The target is a putative 3-hydroxylacyl-(acyl carrier protein) dehydratase from Chromatiaceae: MNRLDDLYAKLPHAGGMCLLEEVLAWDEQSILCATSSHRSLTNPLRCHAGLSAVHGVEYAAQAAAVHGVLSSALDGGPVLLLGAVRDLELTVPRLDGLTAPLMIAARLEARLGANASYRFALTADGLPCASGRITLMRGNLEDNASG

We start from this 94-residue minibinder: DDEEYEAELYDDDGDDDVVATVYLTLDENGNLVSLDIEFSYDAFTFLYFVLKIYPYRVKDDDGDDVVVVEVVLIDDDDDDDDVQVVVGRARRLR

At the site, binder residues 33 to 39 form a strand that pairs, backbone to backbone, with the target strand from Gly83 to Leu90. Another binder strand, around residues 50 to 53, meets the target's helical Val54 and His55 and nearby loops. All structures and binding changes here are computed, not measured, and reflect how a model judges each variant's interface.

## Trial 1: Position 38

Changing binder Glu38 to Asp is predicted to be harmless. The shorter acid still forms a salt bridge with target Arg86, which may explain the tie. The starting design remains the parent, our best design so far.

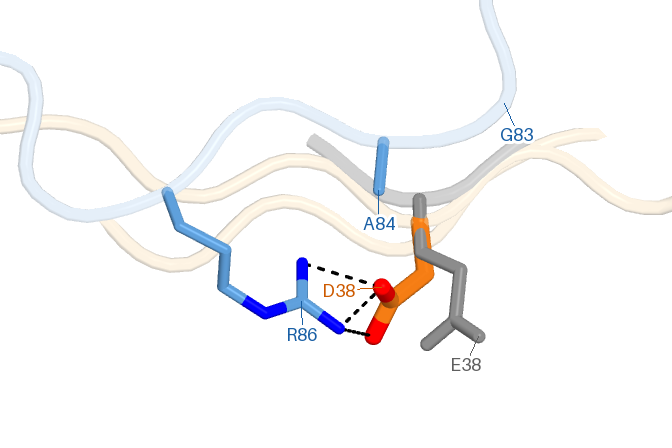
Binder Glu38 to Asp, with the old side chain gray, the new one orange, and target Gly83, Ala84 and Arg86 blue. Throughout, dashed lines are the polar contacts of just the one model drawn; only those that persist from model to model count as bonds in the text.

## Trial 2: Position 35

With binder Leu35 to Val, predicted binding is weaker. Leucine rests against target Leu88 while their backbones hydrogen-bond. Valine may be too short to fit as well, though the variant cannot be placed reliably.

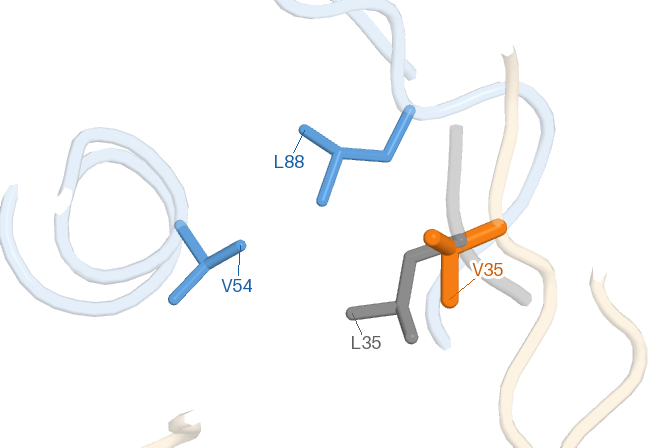
Binder Leu35 to Val, beside target Val54 and Leu88.

## Trial 3: Positions 32 and 53

Together, binder Leu32 to Met and Ile53 to Tyr are predicted to be very harmful. Both original residues lean on target Val54, and Leu32 also meets target Leu90. This hydrophobic cluster may be disturbed, but the pose is uncertain and neither mutation can be singled out.

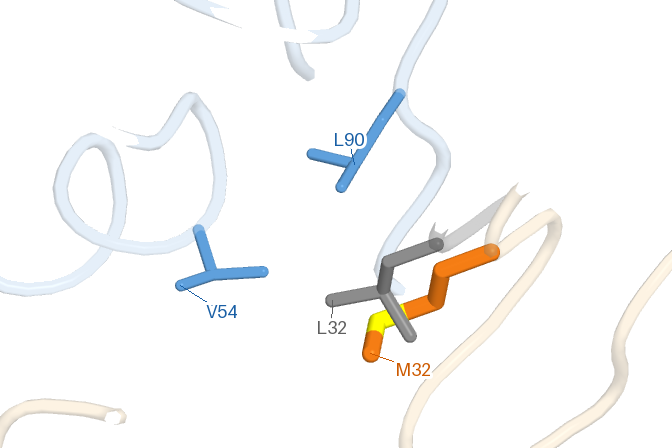
Binder Leu32 to Met, with target Val54 and Leu90.

## Trial 4: Position 39

Binder Phe39 to Leu weakens predicted binding. The ring lies against target Leu82 and Gly83, and the backbone bonds to that glycine. A flat ring may suit this spot better, although we have no dependable pose for the variant.

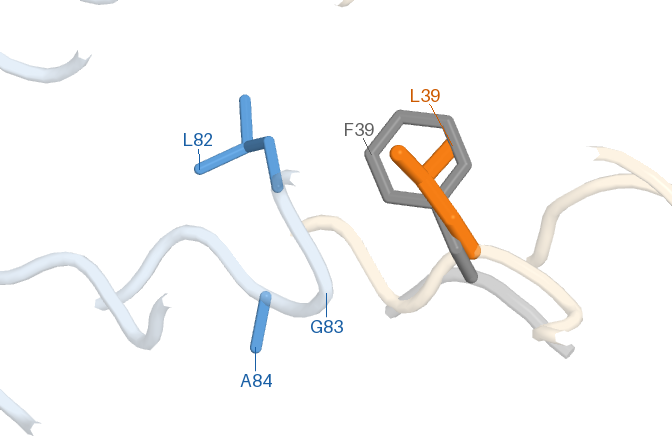
Binder Phe39 to Leu, near target Leu82, Gly83 and Ala84.

## Trial 5: Positions 36, 38, 48 and 50

Now the binder takes Asp36 to Tyr, Glu38 to Gln, Tyr48 to Ser and Val50 to Arg, and predicted binding is much weaker. This removes the acids beside target Arg86 and replaces the side chains resting on target Pro12 and Met17. Any of these could matter, and the new contacts are unclear.

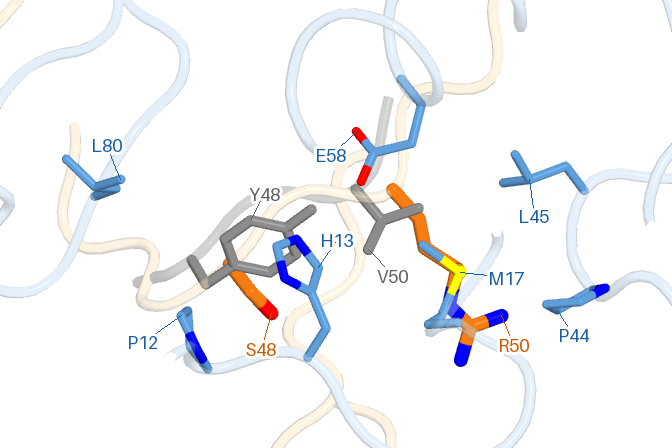
Binder Tyr48 to Ser and Val50 to Arg, among target residues including Pro12, Met17 and Glu58.

## Trial 6: Position 53

Binder Ile53 to Arg is predicted to be very harmful. Isoleucine sits against target Val54, probably a poor neighbor for a long, charged side chain. Where the arginine ends up is uncertain.

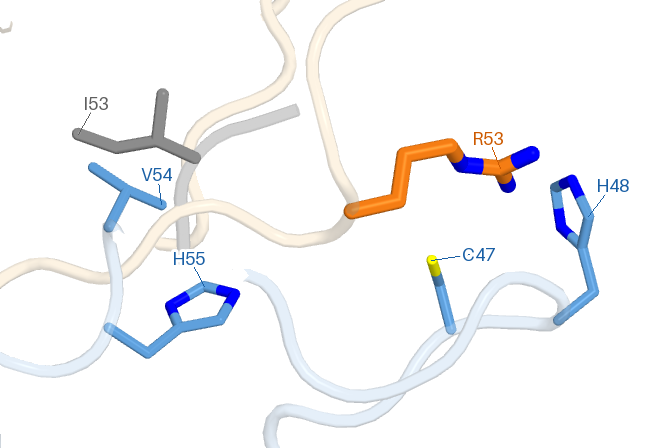
Binder Ile53 to Arg, overlaid on the parent's pose, with target Cys47, His48, Val54 and His55.

## Trial 7: Position 35

Predicted binding is far weaker with binder Leu35 to Trp, and no trustworthy pose emerges. Since smaller valine and larger tryptophan both lose, the space by target Leu88 seems to suit leucine's size and shape.

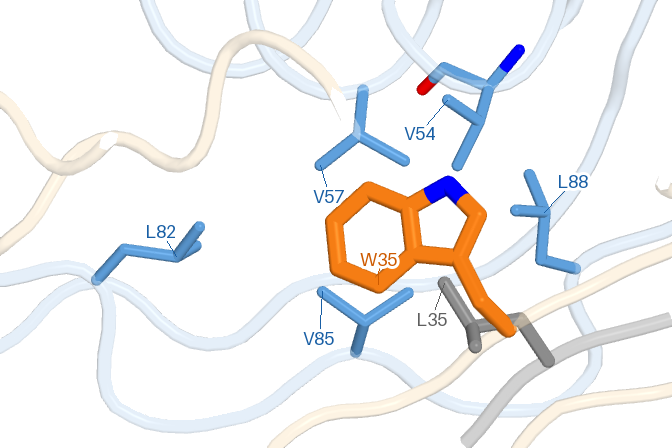
Binder Leu35 to Trp, overlaid on the parent's pose, with target residues including Val54, Val85 and Leu88.

## Trial 8: Position 49

Binder Phe49 to Tyr is predicted to be helpful. Either ring only grazes target Glu58, and tyrosine also brushes target Leu82, while binder Lys52 loses its hydrogen bond to the backbone of target Arg46. These contacts don't explain the gain. This variant becomes the parent.

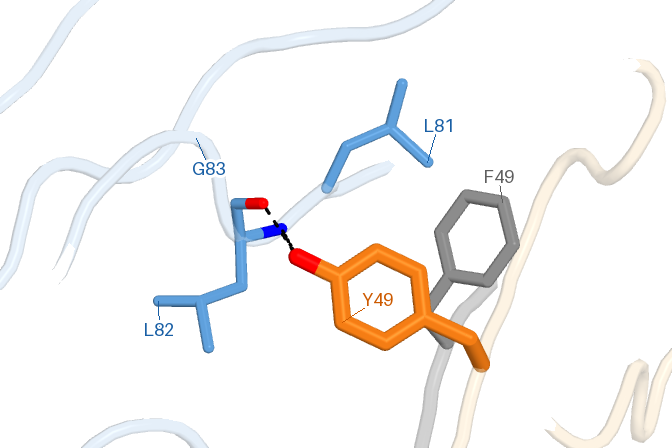
Binder Phe49 to Tyr, beside target Leu81, Leu82 and Gly83.

## Trial 9: Positions 34 and 45

Pairing binder Ser34 to Lys with Thr45 to Glu makes predicted binding stronger. Lysine, like serine, only skims target Leu88 and Glu89. Glutamate brushes target Leu141, where the parent's threonine has no consistent partner. Attraction between the lysine and target Glu89 might contribute, but neither mutation is tested alone. We carry both forward.

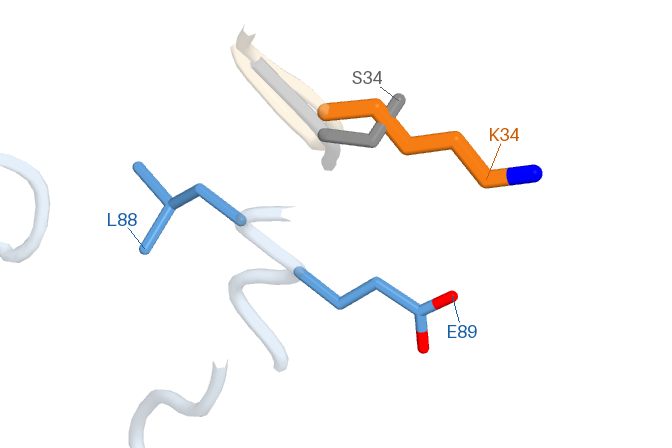
Binder Ser34 to Lys, with target Leu88 and Glu89.

## Trial 10: Position 39

On this parent, binder Phe39 to Leu is predicted to be very harmful. The backbone hydrogen bond to target Gly83 survives, but packing against target Leu82 and Gly83 disappears. Strand pairing alone appears insufficient here.

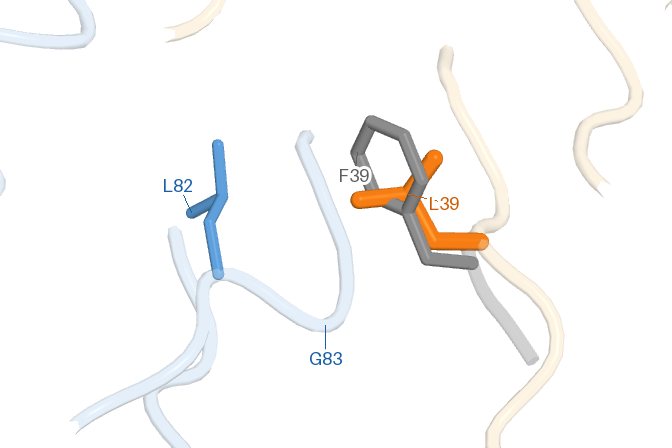
Binder Phe39 to Leu, with target Leu82 and Gly83.

## Trial 11: Positions 37, 41, 53 and 54

Next come binder Ile37 to Met, Tyr41 to Pro, Ile53 to Leu and Tyr54 to Glu, and predicted binding is stronger. Methionine keeps the backbone bond to target Val85 and adds packing there. Leucine stays against target Val54 and gains a backbone hydrogen bond to target His55, while glutamate only grazes target Cys47 and His55.

Proline gives up tyrosine's contact with target Leu81, but binder Phe44 now settles onto target Leu81 and Gly83. The credit belongs to the group, and all four enter the parent.

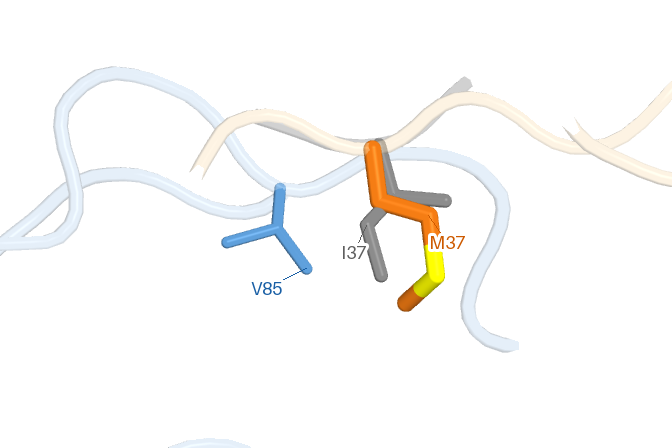
Binder Ile37 to Met, beside target Val85.

## Trial 12: Position 53

Binder Leu53 to Ser makes predicted binding much weaker. Serine hardly reaches target Val54 and His55, losing both the packing and the backbone bond, and binder Phe44 leaves target Leu81. New contacts elsewhere apparently cannot replace a well-fitted hydrophobic side chain here.

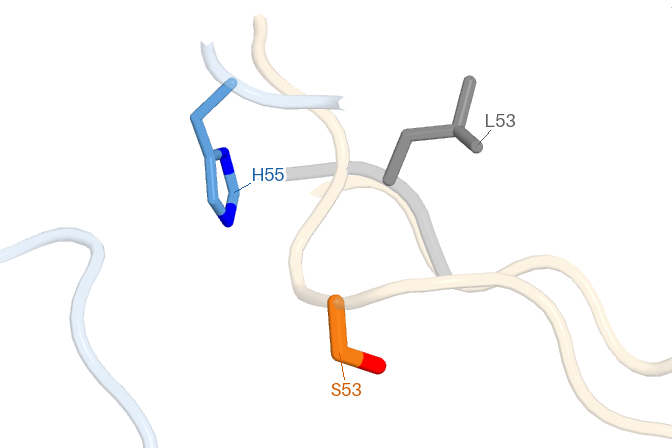
Binder Leu53 to Ser near target His55, with the parent overlaid on the new pose.

## Trial 13: Positions 39 and 48

Combining binder Phe39 to Leu with Tyr48 to Gln is predicted to be harmful. This time leucine does pack against target Leu82 and Gly83. However, glutamine loses tyrosine's contact with target Pro12, and binder Phe44 comes off target Leu81 and Gly83. Those losses may outweigh binder Pro41 reaching target Met137, though we cannot divide the blame.

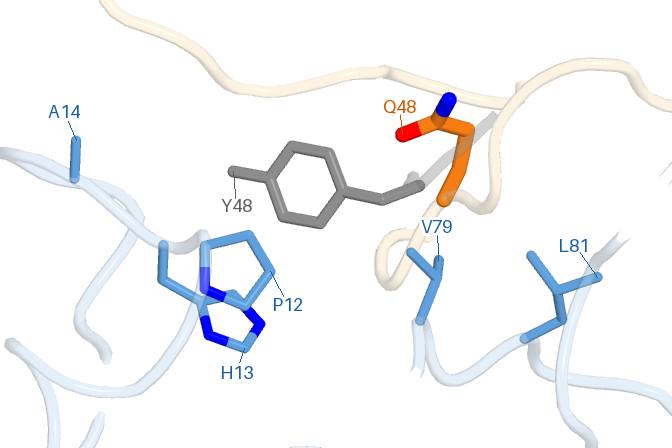
Binder Tyr48 to Gln, among target residues including Pro12, His13 and Leu81.

## Trial 14: Position 32

Predicted binding is about the same after binder Leu32 to Ile. Isoleucine keeps contact with target Leu90 but loses target Val54. Elsewhere, binder Lys34 gains packing on target Glu89, while contacts with target Leu81 and His55 slip. The exchange seems tolerable, and the parent stays.

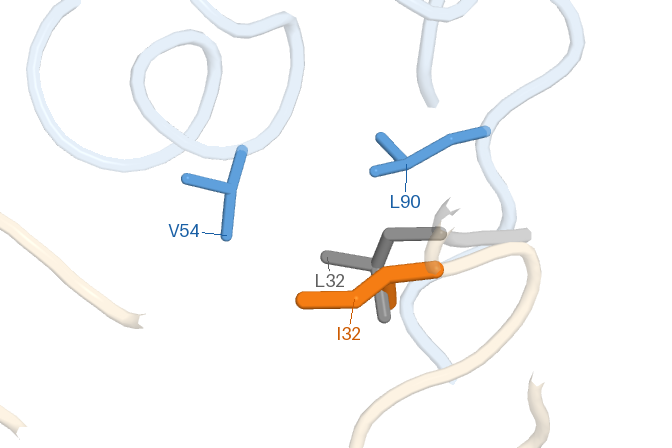
Binder Leu32 to Ile, with target Val54 and Leu90.

## Trial 15: Positions 38 and 39

Binder Glu38 to Gln with Phe39 to Tyr is predicted to be very harmful. The salt bridge to target Arg86 becomes a hydrogen bond, and tyrosine loses the backbone bond and packing at target Gly83. Binder Met37 and Phe44 lose packing too. The missing charge, the added hydroxyl or both may unsettle the strand.

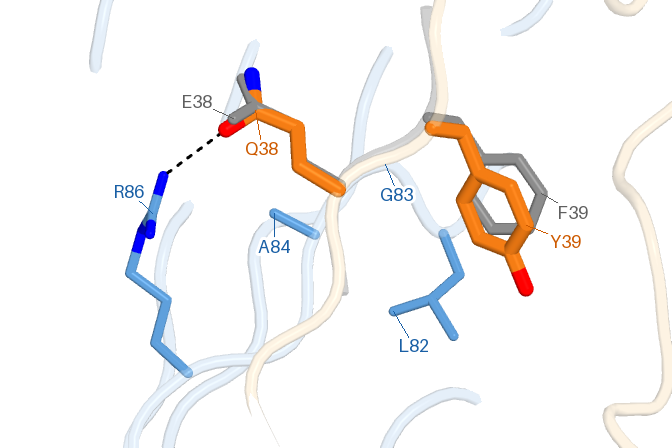
Binder Glu38 to Gln and Phe39 to Tyr, with target Leu82, Gly83, Ala84 and Arg86.

## Trial 16: Positions 36, 47, 49 and 53

With binder Asp36 to Glu, Leu47 to Trp, Tyr49 to Asn and Leu53 to Val, predicted binding is far weaker. In the parent, Asp36 engages target Arg86 and Asp87, Leu53 holds target Val54 and His55, and the others touch only lightly. Without a reliable new pose, the cause stays open.

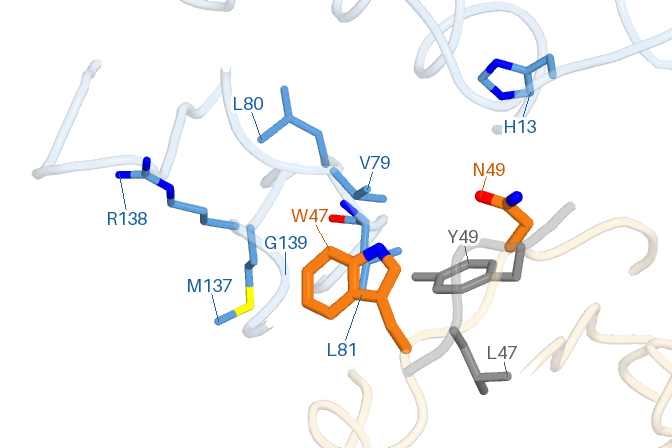
Binder Leu47 to Trp and Tyr49 to Asn, overlaid on the parent's pose, with target residues including His13, Leu81 and Met137.

## Trial 17: Position 50

Binder Val50 to Gly is predicted to be helpful. Neither residue makes much contact itself. Nearby, though, the backbones of binder Tyr49 and Leu51 gain hydrogen bonds to target His13 and Glu58 respectively, and binder Ile74 meets target Met17. Dropping the branched side chain may let the strand settle closer. The glycine joins the parent.

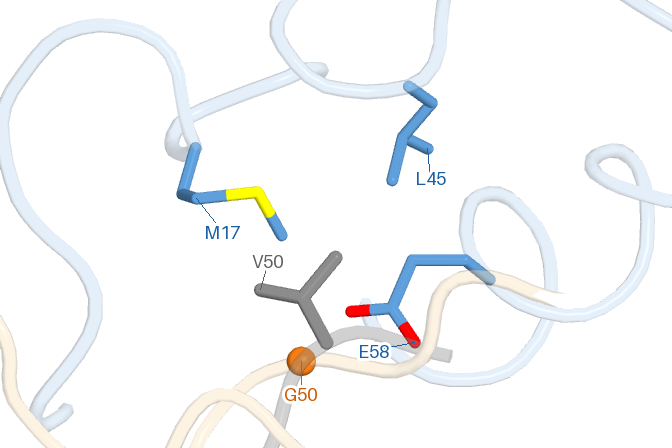
Binder Val50 to Gly, with target Met17, Leu45 and Glu58.

## Trial 18: Positions 31, 33, 46 and 74

Binder Asn31 to Gln, Val33 to Ala, Phe46 to Leu and Ile74 to Thr together weaken predicted binding. The first three keep their contacts, including position 33's backbone bond to target Leu90. Threonine loses isoleucine's packing on target Met17, and the recently gained bonds to target His13 and Glu58 vanish. That makes position 74 a suspect, though it is never changed alone.

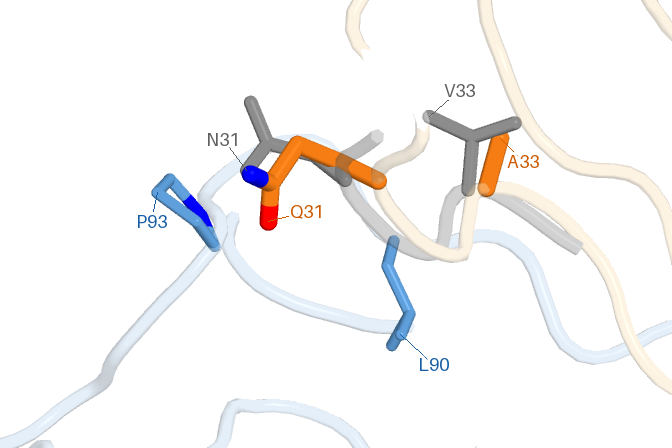
Binder Val33 to Ala and Asn31 to Gln, with target Leu90 and Pro93.

## What the target wants

The best design comes from trial 17, with far stronger predicted binding than the start. It carries Ser34 to Lys, Ile37 to Met, Tyr41 to Pro, Thr45 to Glu, Phe49 to Tyr, Val50 to Gly, Ile53 to Leu and Tyr54 to Glu, and its interface is modelled with confidence.

Here is its sequence: DDEEYEAELYDDDGDDDVVATVYLTLDENGNLVKLDMEFSPDAFEFLYYGLKLEPYRVKDDDGDDVVVVEVVLIDDDDDDDDVQVVVGRARRLR

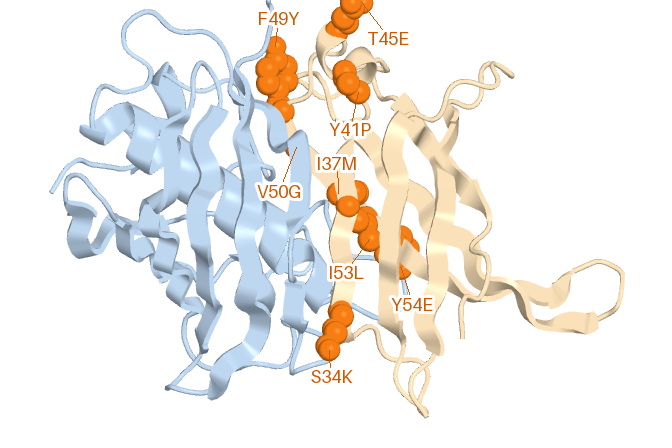
The whole final complex, with the target pale blue, the binder pale orange and side chains that differ from the start as orange spheres.

The predictions favor a binder strand whose backbone pairs with target Gly83, Val85, Leu88 and Leu90, supported by fitted hydrophobic side chains. That means binder Leu35 against target Leu88 and binder Phe39 over target Gly83. Binder Met37 on target Val85 fits this pattern, though it arrives with other mutations. Either acid serves at binder position 38, facing target Arg86, and leucine or isoleucine serves at position 32.

On the binder's other contacting strand, they favor leucine or isoleucine at 53 against target Val54, tyrosine at 49, and glycine at 50, which seems to help its neighbors reach target His13 and Glu58. They warn against shrinking or enlarging binder Leu35, trading the ring of binder Phe39 for leucine, and putting a charged or small polar side chain at binder position 53.